A protein surface that mixes exposed nonpolar side chains with acids and bases poses a double problem. A binder has to cover the greasy parts while leaving each nearby charge either a partner or access to water. Our target, a UspA domain-containing protein from Thermococci, presents such a site on its helices and neighboring loops.

The target sequence: MKLLVLIDGSKWSQKAALHAFSIAKRKNAKVILFSVLDRREAKALAFHLSMRSDSLGKIKEFEETIWRETKKSVKEVITTLLELGRREGINCSFKIVEGSAKEEIIKEANSGKYSMVIMGAYGRSGKTRIGSLLEEVVGQIRIPVMIVR

The starting design, an 80-residue helical minibinder: NKLNEIKKFFKESAKEEGRSFEDVAIDIIVKAYRIKKAYYDFESDQNKISVLGLKSYEELEELAKDRKKFKKFLKKLFGL

Predicted starting complex, target first:
């Protein structure tokens, strides 16, 4: 039994991973921490913030900052979760790809390797939204999807 | 000029991604709109959408349903 956990560097994806560890401990399952580094998400957020703050001359600066912080957050979260999984006796590994988050998540989830996808209810941006990720991809995933609040 | 800054960003992004200007612009605009809708439904600054020559976010939502129409709108907006 393998659990696919979607990691975007946020504390909500960490909550999803902790829930997956609880399941893995009960079911003797393997956990795969999966992250897609999608620069287009950084571009969209940079555009949004520059429009919101009337700082259109700074869009590229926002993008570079968001991209750097996203990569850093993902690496930190994965490192922390791997160490915690090791201490708890959980078989945990990770996979990081660069590309379209939508395409890579659907491809990996539907690969036939996994029993369930586990993801957080919110993305990096805040409480009220699972960005385009939930709305665009969950309907195309053919295995059970568990959303952790 | 606000449109020129937006055009520059879309051009650079298209070059970086190896994609057409219109495809990149649509994806960025739609994704940014979804961010606003999810997190900032009651942010009071409704003038932001007018930078793109749109009257309402409903108009943007209708454009998002028809990619051909959206590309035509962008060509007119950016003088392509």
């Amino acid at each position: 039994m393998k659990l696919l956990v979607l990691i975007d560097g946020s504390k909500w994806s960490q909550k999803a991973a902790l829930h997956a560890f609880s399941i893995a401990k009960r079911k003797n399952a393997k956990v795969i921490l999966f992250s897609v580094l999608d620069r287009r998400e950084a571009k969209a957020l940079a555009f949004h913030l520059s429009m919101r703050s009337d700082s259109l001359g700074k869009i590229k600066e926002f993008e570079e900052t968001i991209w750097r912080e996203t990569k850093k957050s993902v690496k930190e979260v994965i490192t922390t979760l791997l160490e915690l999984g090791r201490r708890e006796g959980i078989n945990c590994s990770f996979k990081i790809v660069e590309g379209s988050a939508k395409e890579e998540i659907i491809k990996e989830a539907n690969s036939g390797k996994y029993s369930m996808v586990i993801m957080g209810a919110y993305g990096r941006s805040g409480k009220t939204r699972i960005g385009s990720l939930l709305e665009e991809v969950v309907g195309q995933i053919r295995i059970p999807v568990m959303i952790v609040r | 000029n606000k449109l020129n800054e937006i055009k520059k960003f879309f051009k650079e992004s298209a070059k970086e991604e190896g994609r057409s200007f219109e495809d990149v612009a649509i994806d960025i605009i739609v994704k940014a709109y979804r961010i606003k809708k999810a997190y900032y439904d009651f942010e009071s600054d409704q003038n932001k959408i007018s930078v793109l020559g749109l009257k309402s976010y409903e108009e943007l939502e209708e454009l998002a349903k028809d990619r051909k129409k959206f590309k035509k709108f962008l060509k007119k907006l950016f003088g392509l």

All structures and binding effects here are computed rather than measured, and they may be mistaken. A script chooses the changes, and each variant is compared with its parent, the best design up to that point.

## Variant 1: K31W + E43N

Lys31, in the binder's second helix, rests against target Glu41 and Ala44, while binder Glu43 sits in a loop with no lasting contact. The pair of changes is predicted to improve binding, and this variant becomes the parent. Trp31 keeps both neighbors and also reaches target Arg40. Since Asn43 stays off the target, the broad indole ring is the likelier contributor, though it is not tested alone.

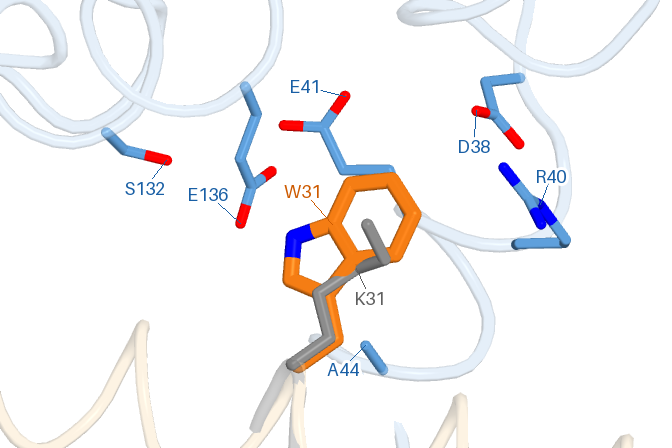
K31W, with the old side chain in gray, the new one in orange, and target residues including Arg40, Glu41 and Ala44 in blue. The close-ups each come from a single predicted structure, whose polar contacts are dashed; only those that persist from model to model count as bonds in the text.

## Variant 2: R34V + I35V + D45Y

Binder Arg34 forms a salt bridge with target Glu136, Ile35 nestles among target Ala44, Leu45 and His48, and Asp45 grazes target Arg52. These changes are predicted to be very damaging. The bridge disappears and Val35 reaches only Leu45. Tyr45 settles against target His48 and Arg52, apparently too little to repay the lost charge pair and packing.

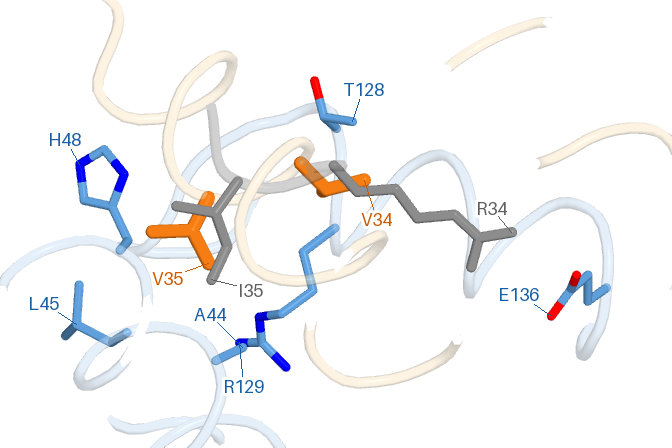
R34V and I35V near target Ala44, Leu45, His48 and Glu136.

## Variant 3: W31K + A32S + D45N

Binder Trp31 covers target Arg40, Glu41 and Ala44, Ala32 meets target Phe47 and His48, and Asp45 brushes target Arg52. The combination is predicted to impair binding severely. Lys31 gives up Arg40, Asn45 has no steady partner, and Ser32 hydrogen-bonds to the target's His48 backbone. Losing the ring and putting a hydroxyl in a snug spot may both be costly.

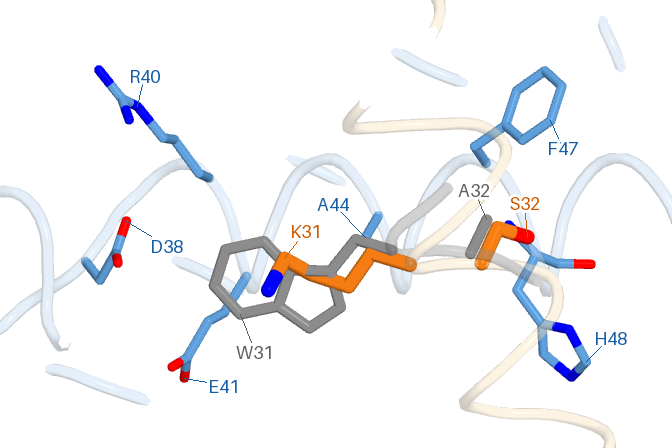
W31K and A32S with target Arg40, Glu41, Ala44, Phe47 and His48.

## Variant 4: F9M + A32S + I35M + Y40K

Phe9, in the binder's first helix, lies on target Lys43 and Ile59. Binder Ala32 and Ile35 both meet target His48, while Tyr40 has no regular contact in this parent. Together the changes are predicted to be very harmful. No reliable binding arrangement emerges, so new contacts are unknown. Flexible methionines may fit less well than the stiffer side chains they replace.

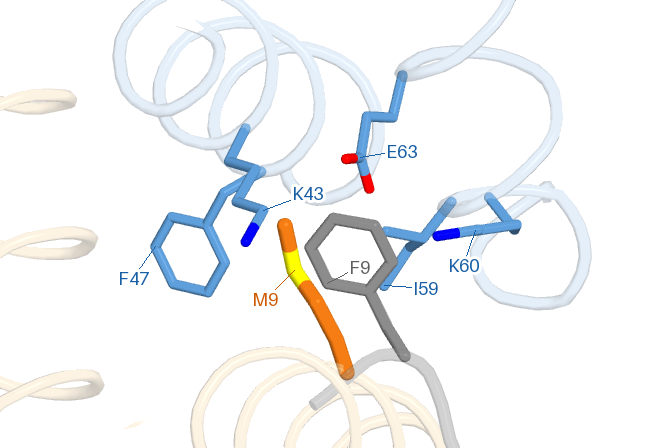
F9M beside target Lys43, Phe47 and Ile59.

## Variant 5: K2E + E12L + E16F

Binder Lys2 pairs with target Asp54 and leans on Leu56. Binder Glu16 makes salt bridges to target Lys43 and Lys60, and Glu12 skims the latter. The variant is predicted to be strongly damaging, and its placement on the target is uncertain. A plausible cause is that it removes these charge pairs and sets an acid beside Asp54.

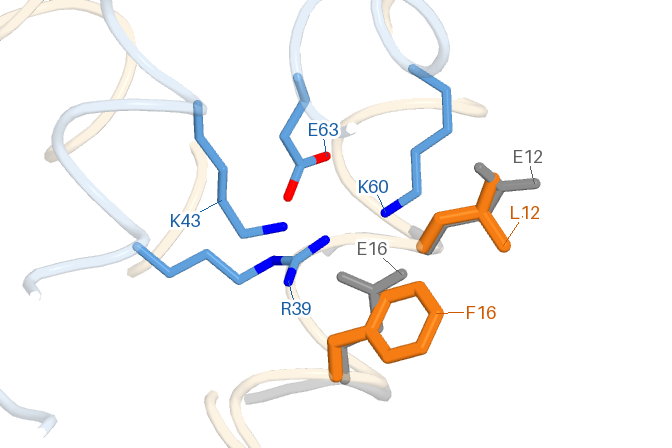
E12L and E16F, overlaid on the parent's pose, near target Lys43, Lys60 and Glu63.

## Variant 6: I29M + A32L + K48Q

Binder Ile29 and Ala32 share target Phe47, with Ala32 also on His48. Binder Lys48 lightly touches target Met51, Arg52 and Asp54. Binding is predicted to be greatly impaired. Leu32 keeps its neighbors and Gln48 meets Met51, but binder Met29 and Ile28 leave Phe47 as binder Leu52 moves in. The bulkier leucine may wedge the helices apart.

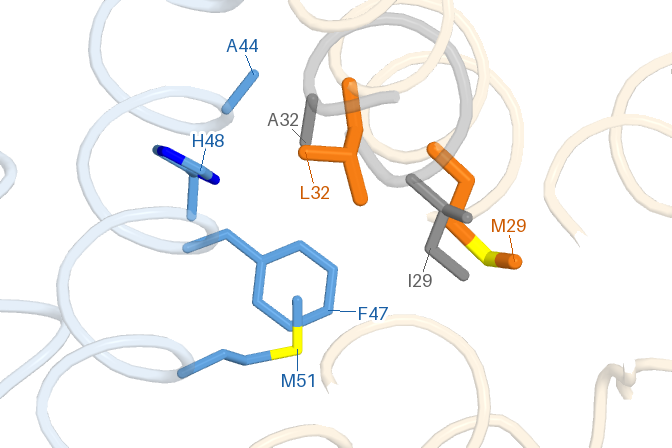
I29M and A32L facing target Ala44, Phe47, His48 and Met51.

## Variant 7: K2Y + S13D + E17K

Binder Lys2 bridges to target Asp54, Ser13 hydrogen-bonds to target Lys43, and Glu17 lies along target Arg40 and Lys43. This set is predicted to be highly harmful. The modelled complex is too uncertain to read, but tyrosine cannot keep the salt bridge, and Lys17 would probably face positive charges.

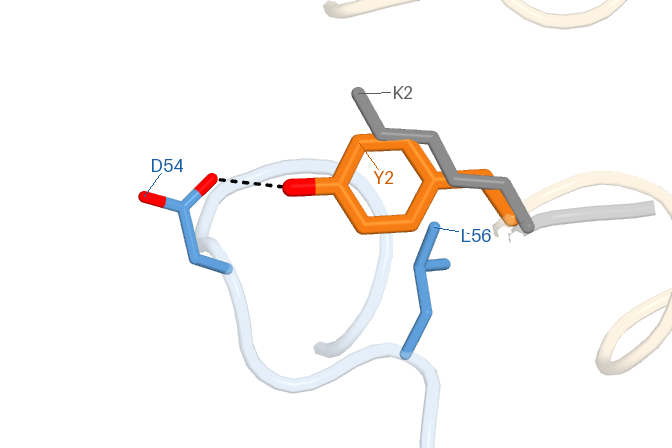
K2Y next to target Asp54 and Leu56.

## Variant 8: F9L + F10I + R19I + Y40F

Binder Phe9 contacts target Lys43 and Ile59, and Phe10 contacts target Phe47. In the binder's loops, Arg19 sits near the like-charged target Arg40, and Tyr40 lacks a steady partner. The changes are predicted to impair binding sharply, leaving no dependable pose. Any relief from repulsion is perhaps outweighed by the loss of aromatic packing on the first helix.

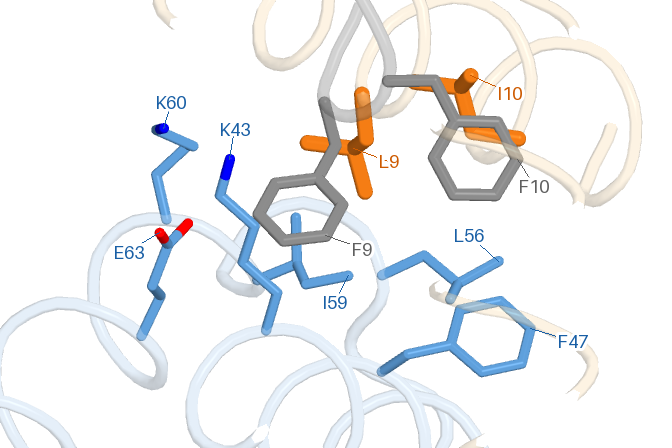
F9L and F10I among target Lys43, Phe47, Leu56 and Ile59.

## Variant 9: K2R + E5S + E17R + W31M

Binder Lys2 and Glu5 hold the target loop at Asp54, Leu56 and Gly57. Binder Glu17 meets target Arg40 and Lys43, and Trp31 spans target Arg40, Glu41 and Ala44. Replacing them is predicted to be severely damaging. The binder cannot be placed with confidence, possibly because it loses the indole and brings an arginine toward basic residues.

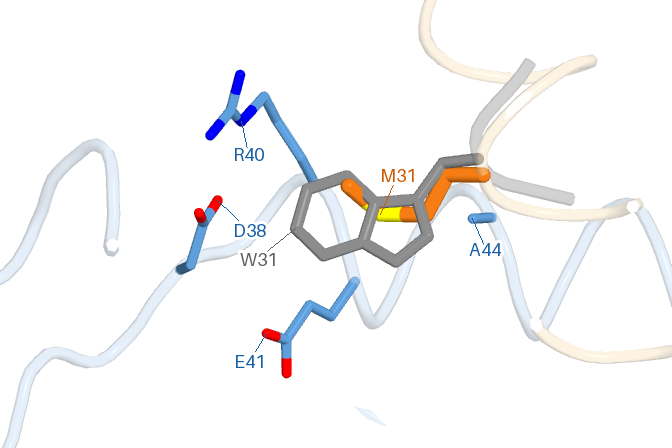
W31M with target Asp38, Arg40, Glu41 and Ala44.

## Variant 10: Y39Q + Q46K + D66N + K75R

None of these binder residues touches the target consistently in the parent, which is still variant 1. The changes are predicted to be advantageous, and all are carried forward. Gln39, at the end of the second helix, just reaches target His48 and Ser125, the other three make no lasting contact, and binder Glu17 slips off target Lys43. These contacts do not explain the gain.

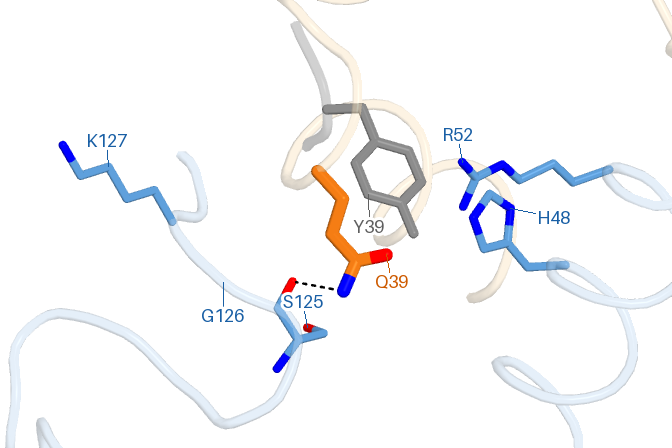
Y39Q near target His48, Arg52 and Ser125.

## Variant 11: F9Y + V24T + F42D

Binder Phe9 now rests on target Lys43, Ile59 and Lys60, whereas binder Val24 and Phe42 have no stable contacts. This variant is predicted to be helpful and takes over as parent. Tyr9 keeps the ring's packing and adds a hydrogen bond to target Glu63. Binder Glu17 regains Lys43, and binder Ala32 picks up target Ala44. The new hydroxyl is a likely reason, though Thr24 and Asp42, still off the target, could contribute indirectly.

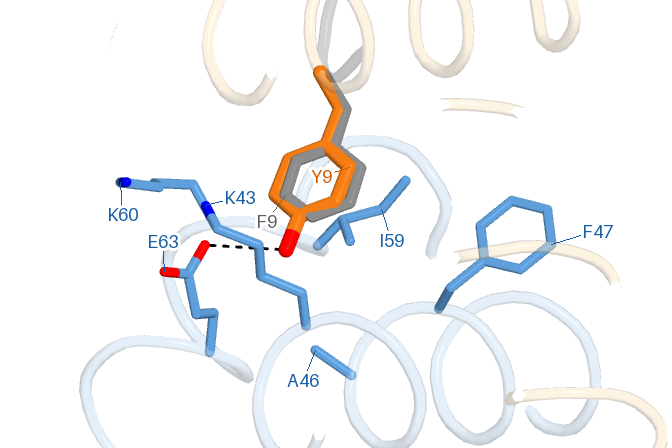
F9Y among target Lys43, Ile59, Lys60 and Glu63.

## Variant 12: K2N + E5R + A38K

Binder Lys2 pairs with target Asp54, Glu5 lies on target Leu56 and Gly57, and Ala38 grazes target Lys127 and Thr128. The changes are predicted to be harmful. Asn2 and Arg5 keep the packing, but the Asp54 bridge goes and Lys38 finds no partner. Bridges from binder Arg34 and Asp41 to target Glu136 and Arg52 also vanish, as does binder Ile35's contact with target His48. Poorer charge pairing may account for the result.

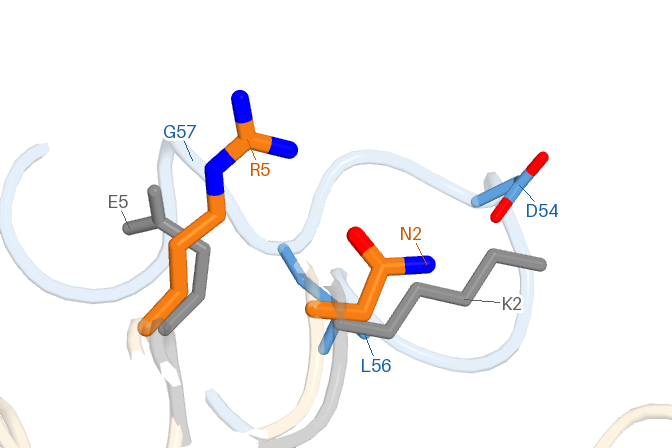
K2N and E5R beside target Asp54, Leu56 and Gly57.

## Variant 13: I6N + F10M + E17F + V51M

Binder Ile6 and Phe10 press on target Phe47. Ile6 also meets target Leu56, which binder Val51 brushes, and binder Glu17 lies on target Lys43. This combination is predicted to be very damaging. Phe17 spreads onto target Arg39 and Arg40, and binder Met51 finds the target's own Met51. However, Asn6 loses Leu56, and binder Lys2 trades its salt bridge for backbone hydrogen bonds. A polar amide probably suits the greasy patch poorly.

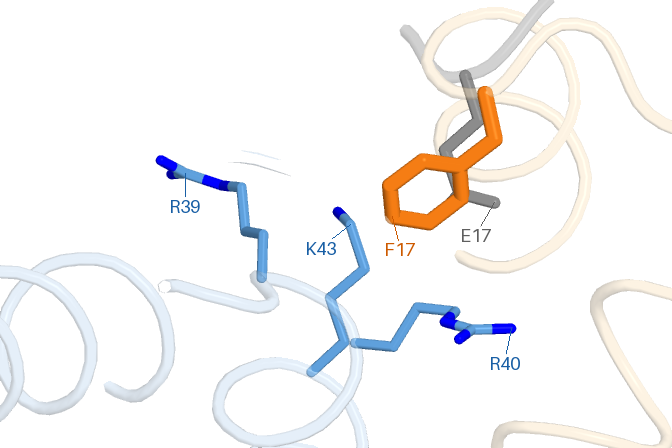
E17F with target Arg39, Arg40 and Lys43.

## Variant 14: Y9Q + W31N + D41S + I49W

Binder Tyr9 and Trp31 each cover a broad patch, around target Ile59 and Glu41 respectively. Binder Asp41 bridges to target Arg52, and Ile49 skims target Met51. The changes are predicted to impair binding heavily. Gln9 retains only Ile59, Asn31 scarcely reaches target Ala44, and the Arg52 bridge is gone. Gains that include Trp49 on target Phe47 and Met51 seem unable to make up for these losses.

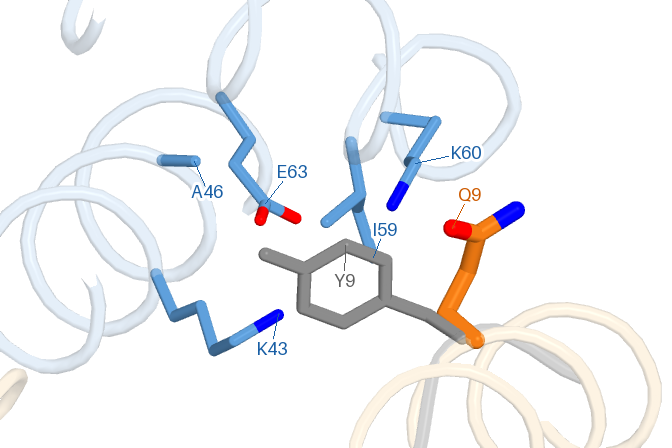
Y9Q near target Lys43, Ile59, Lys60 and Glu63.

## Variant 15: Y9D + A32D + K37Q

Binder Tyr9 hydrogen-bonds to target Glu63, Ala32 fits against target Ala44 and His48, and Lys37 has no regular partner. The variant is predicted to be severely harmful, and no trustworthy pose results. Asp9 would likely repel Glu63, while Asp32 would have to shed water to enter a tight space.

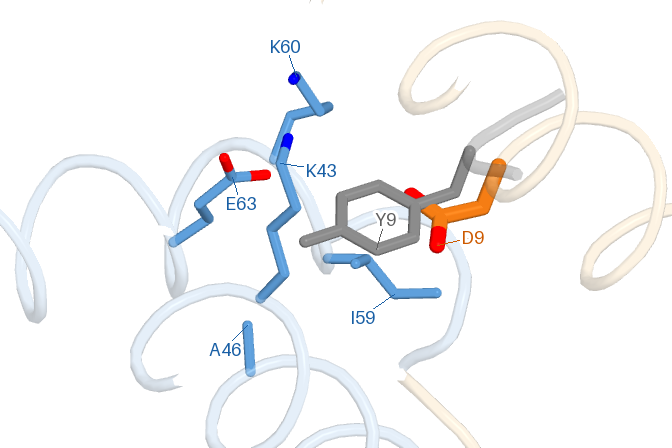
Y9D beside target Lys43, Ile59 and Glu63.

## Variant 16: K37Q + L52M

Binder Lys37 makes no lasting contact, and Leu52, in the third helix, only brushes target Phe47. These changes are predicted to be tolerated, with about the same binding, so the parent stays. Gln37 remains free, Met52 grazes target Phe47 and Met51, and binder Ala38 meets target Gly126. Both changed positions appear peripheral enough to accept mild swaps.

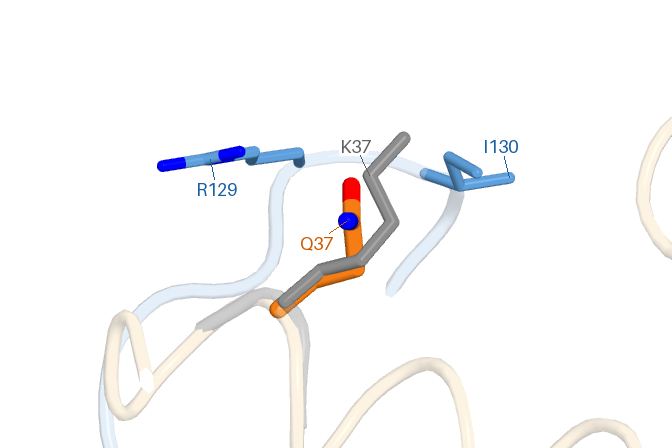
K37Q with target Arg129 and Ile130.

## Variant 17: K37W + A38V

Beside the unengaged binder Lys37, Ala38 lightly touches target Lys127 and Thr128. Enlarging both is predicted to impair binding. Trp37 lands on target His48, binder Gln39 loses the hydrogen bond it makes to that histidine in the parent, and Val38 holds no contact. The added bulk may displace a more useful polar interaction.

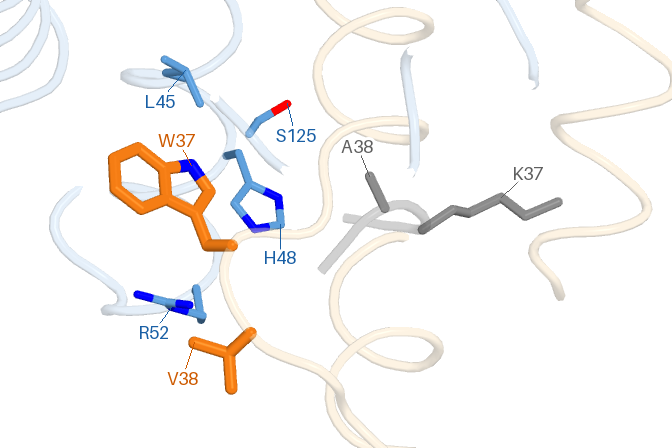
K37W and A38V, with the parent overlaid on the new pose, near target Leu45, His48, Arg52 and Ser125.

## What the predictions favor

The best design is variant 11, which carries F9Y + V24T + K31W + Y39Q + F42D + E43N + Q46K + D66N + K75R. It is predicted to bind far better than the starting design, and its interface is modelled with confidence.

Its sequence: NKLNEIKKYFKESAKEEGRSFEDTAIDIIVWAYRIKKAQYDDNSDKNKISVLGLKSYEELEELAKNRKKFKKFLRKLFGL

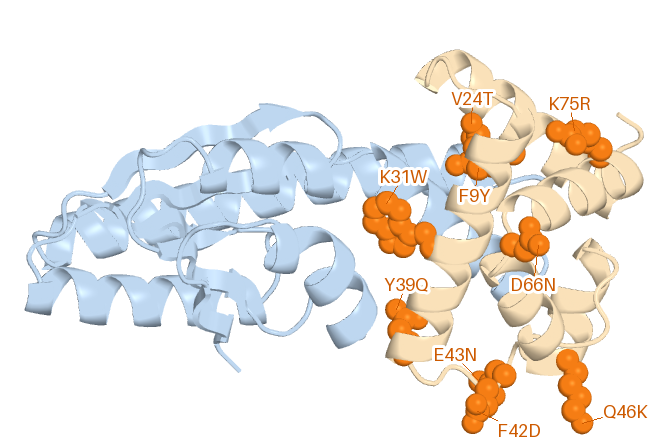
The final complex, with the target in pale blue, the binder in pale orange, and side chains that differ from the start as orange spheres.

The predictions favor two binder helices with nonpolar packing in the middle and matched polar groups around it. Because changes always come in groups, each position's preference is an inference. Binder Ile6, Phe10, Ile28 and Ile29 surround target Phe47, and binder Ile35 fills the space by target Ala44, Leu45 and His48. Binder position 32 seems to need a small nonpolar residue, as variants with serine, leucine or aspartate there all fare much worse.

Large aromatics are favored at binder positions 9 and 31. Tyr9 lies on target Lys43, Ile59 and Lys60 while hydrogen-bonding to Glu63, and Trp31 covers target Asp38, Arg40, Glu41 and Ala44.

At the rim, the favored design sets basic Lys2 and Arg34 against target Asp54 and Glu136, acidic Glu16 against target Lys43 and Lys60, and Asp41 against target Arg52. Binder Ser13 hydrogen-bonds to target Lys43, and binder Gln39 to target His48 and the Ser125 backbone.

The predictions argue against removing the interface's aromatic rings, putting polar groups in its greasy center, breaking or reversing its charge pairs, and crowding binder positions 32 and 38. In these models, a new contact elsewhere does not make up for such losses.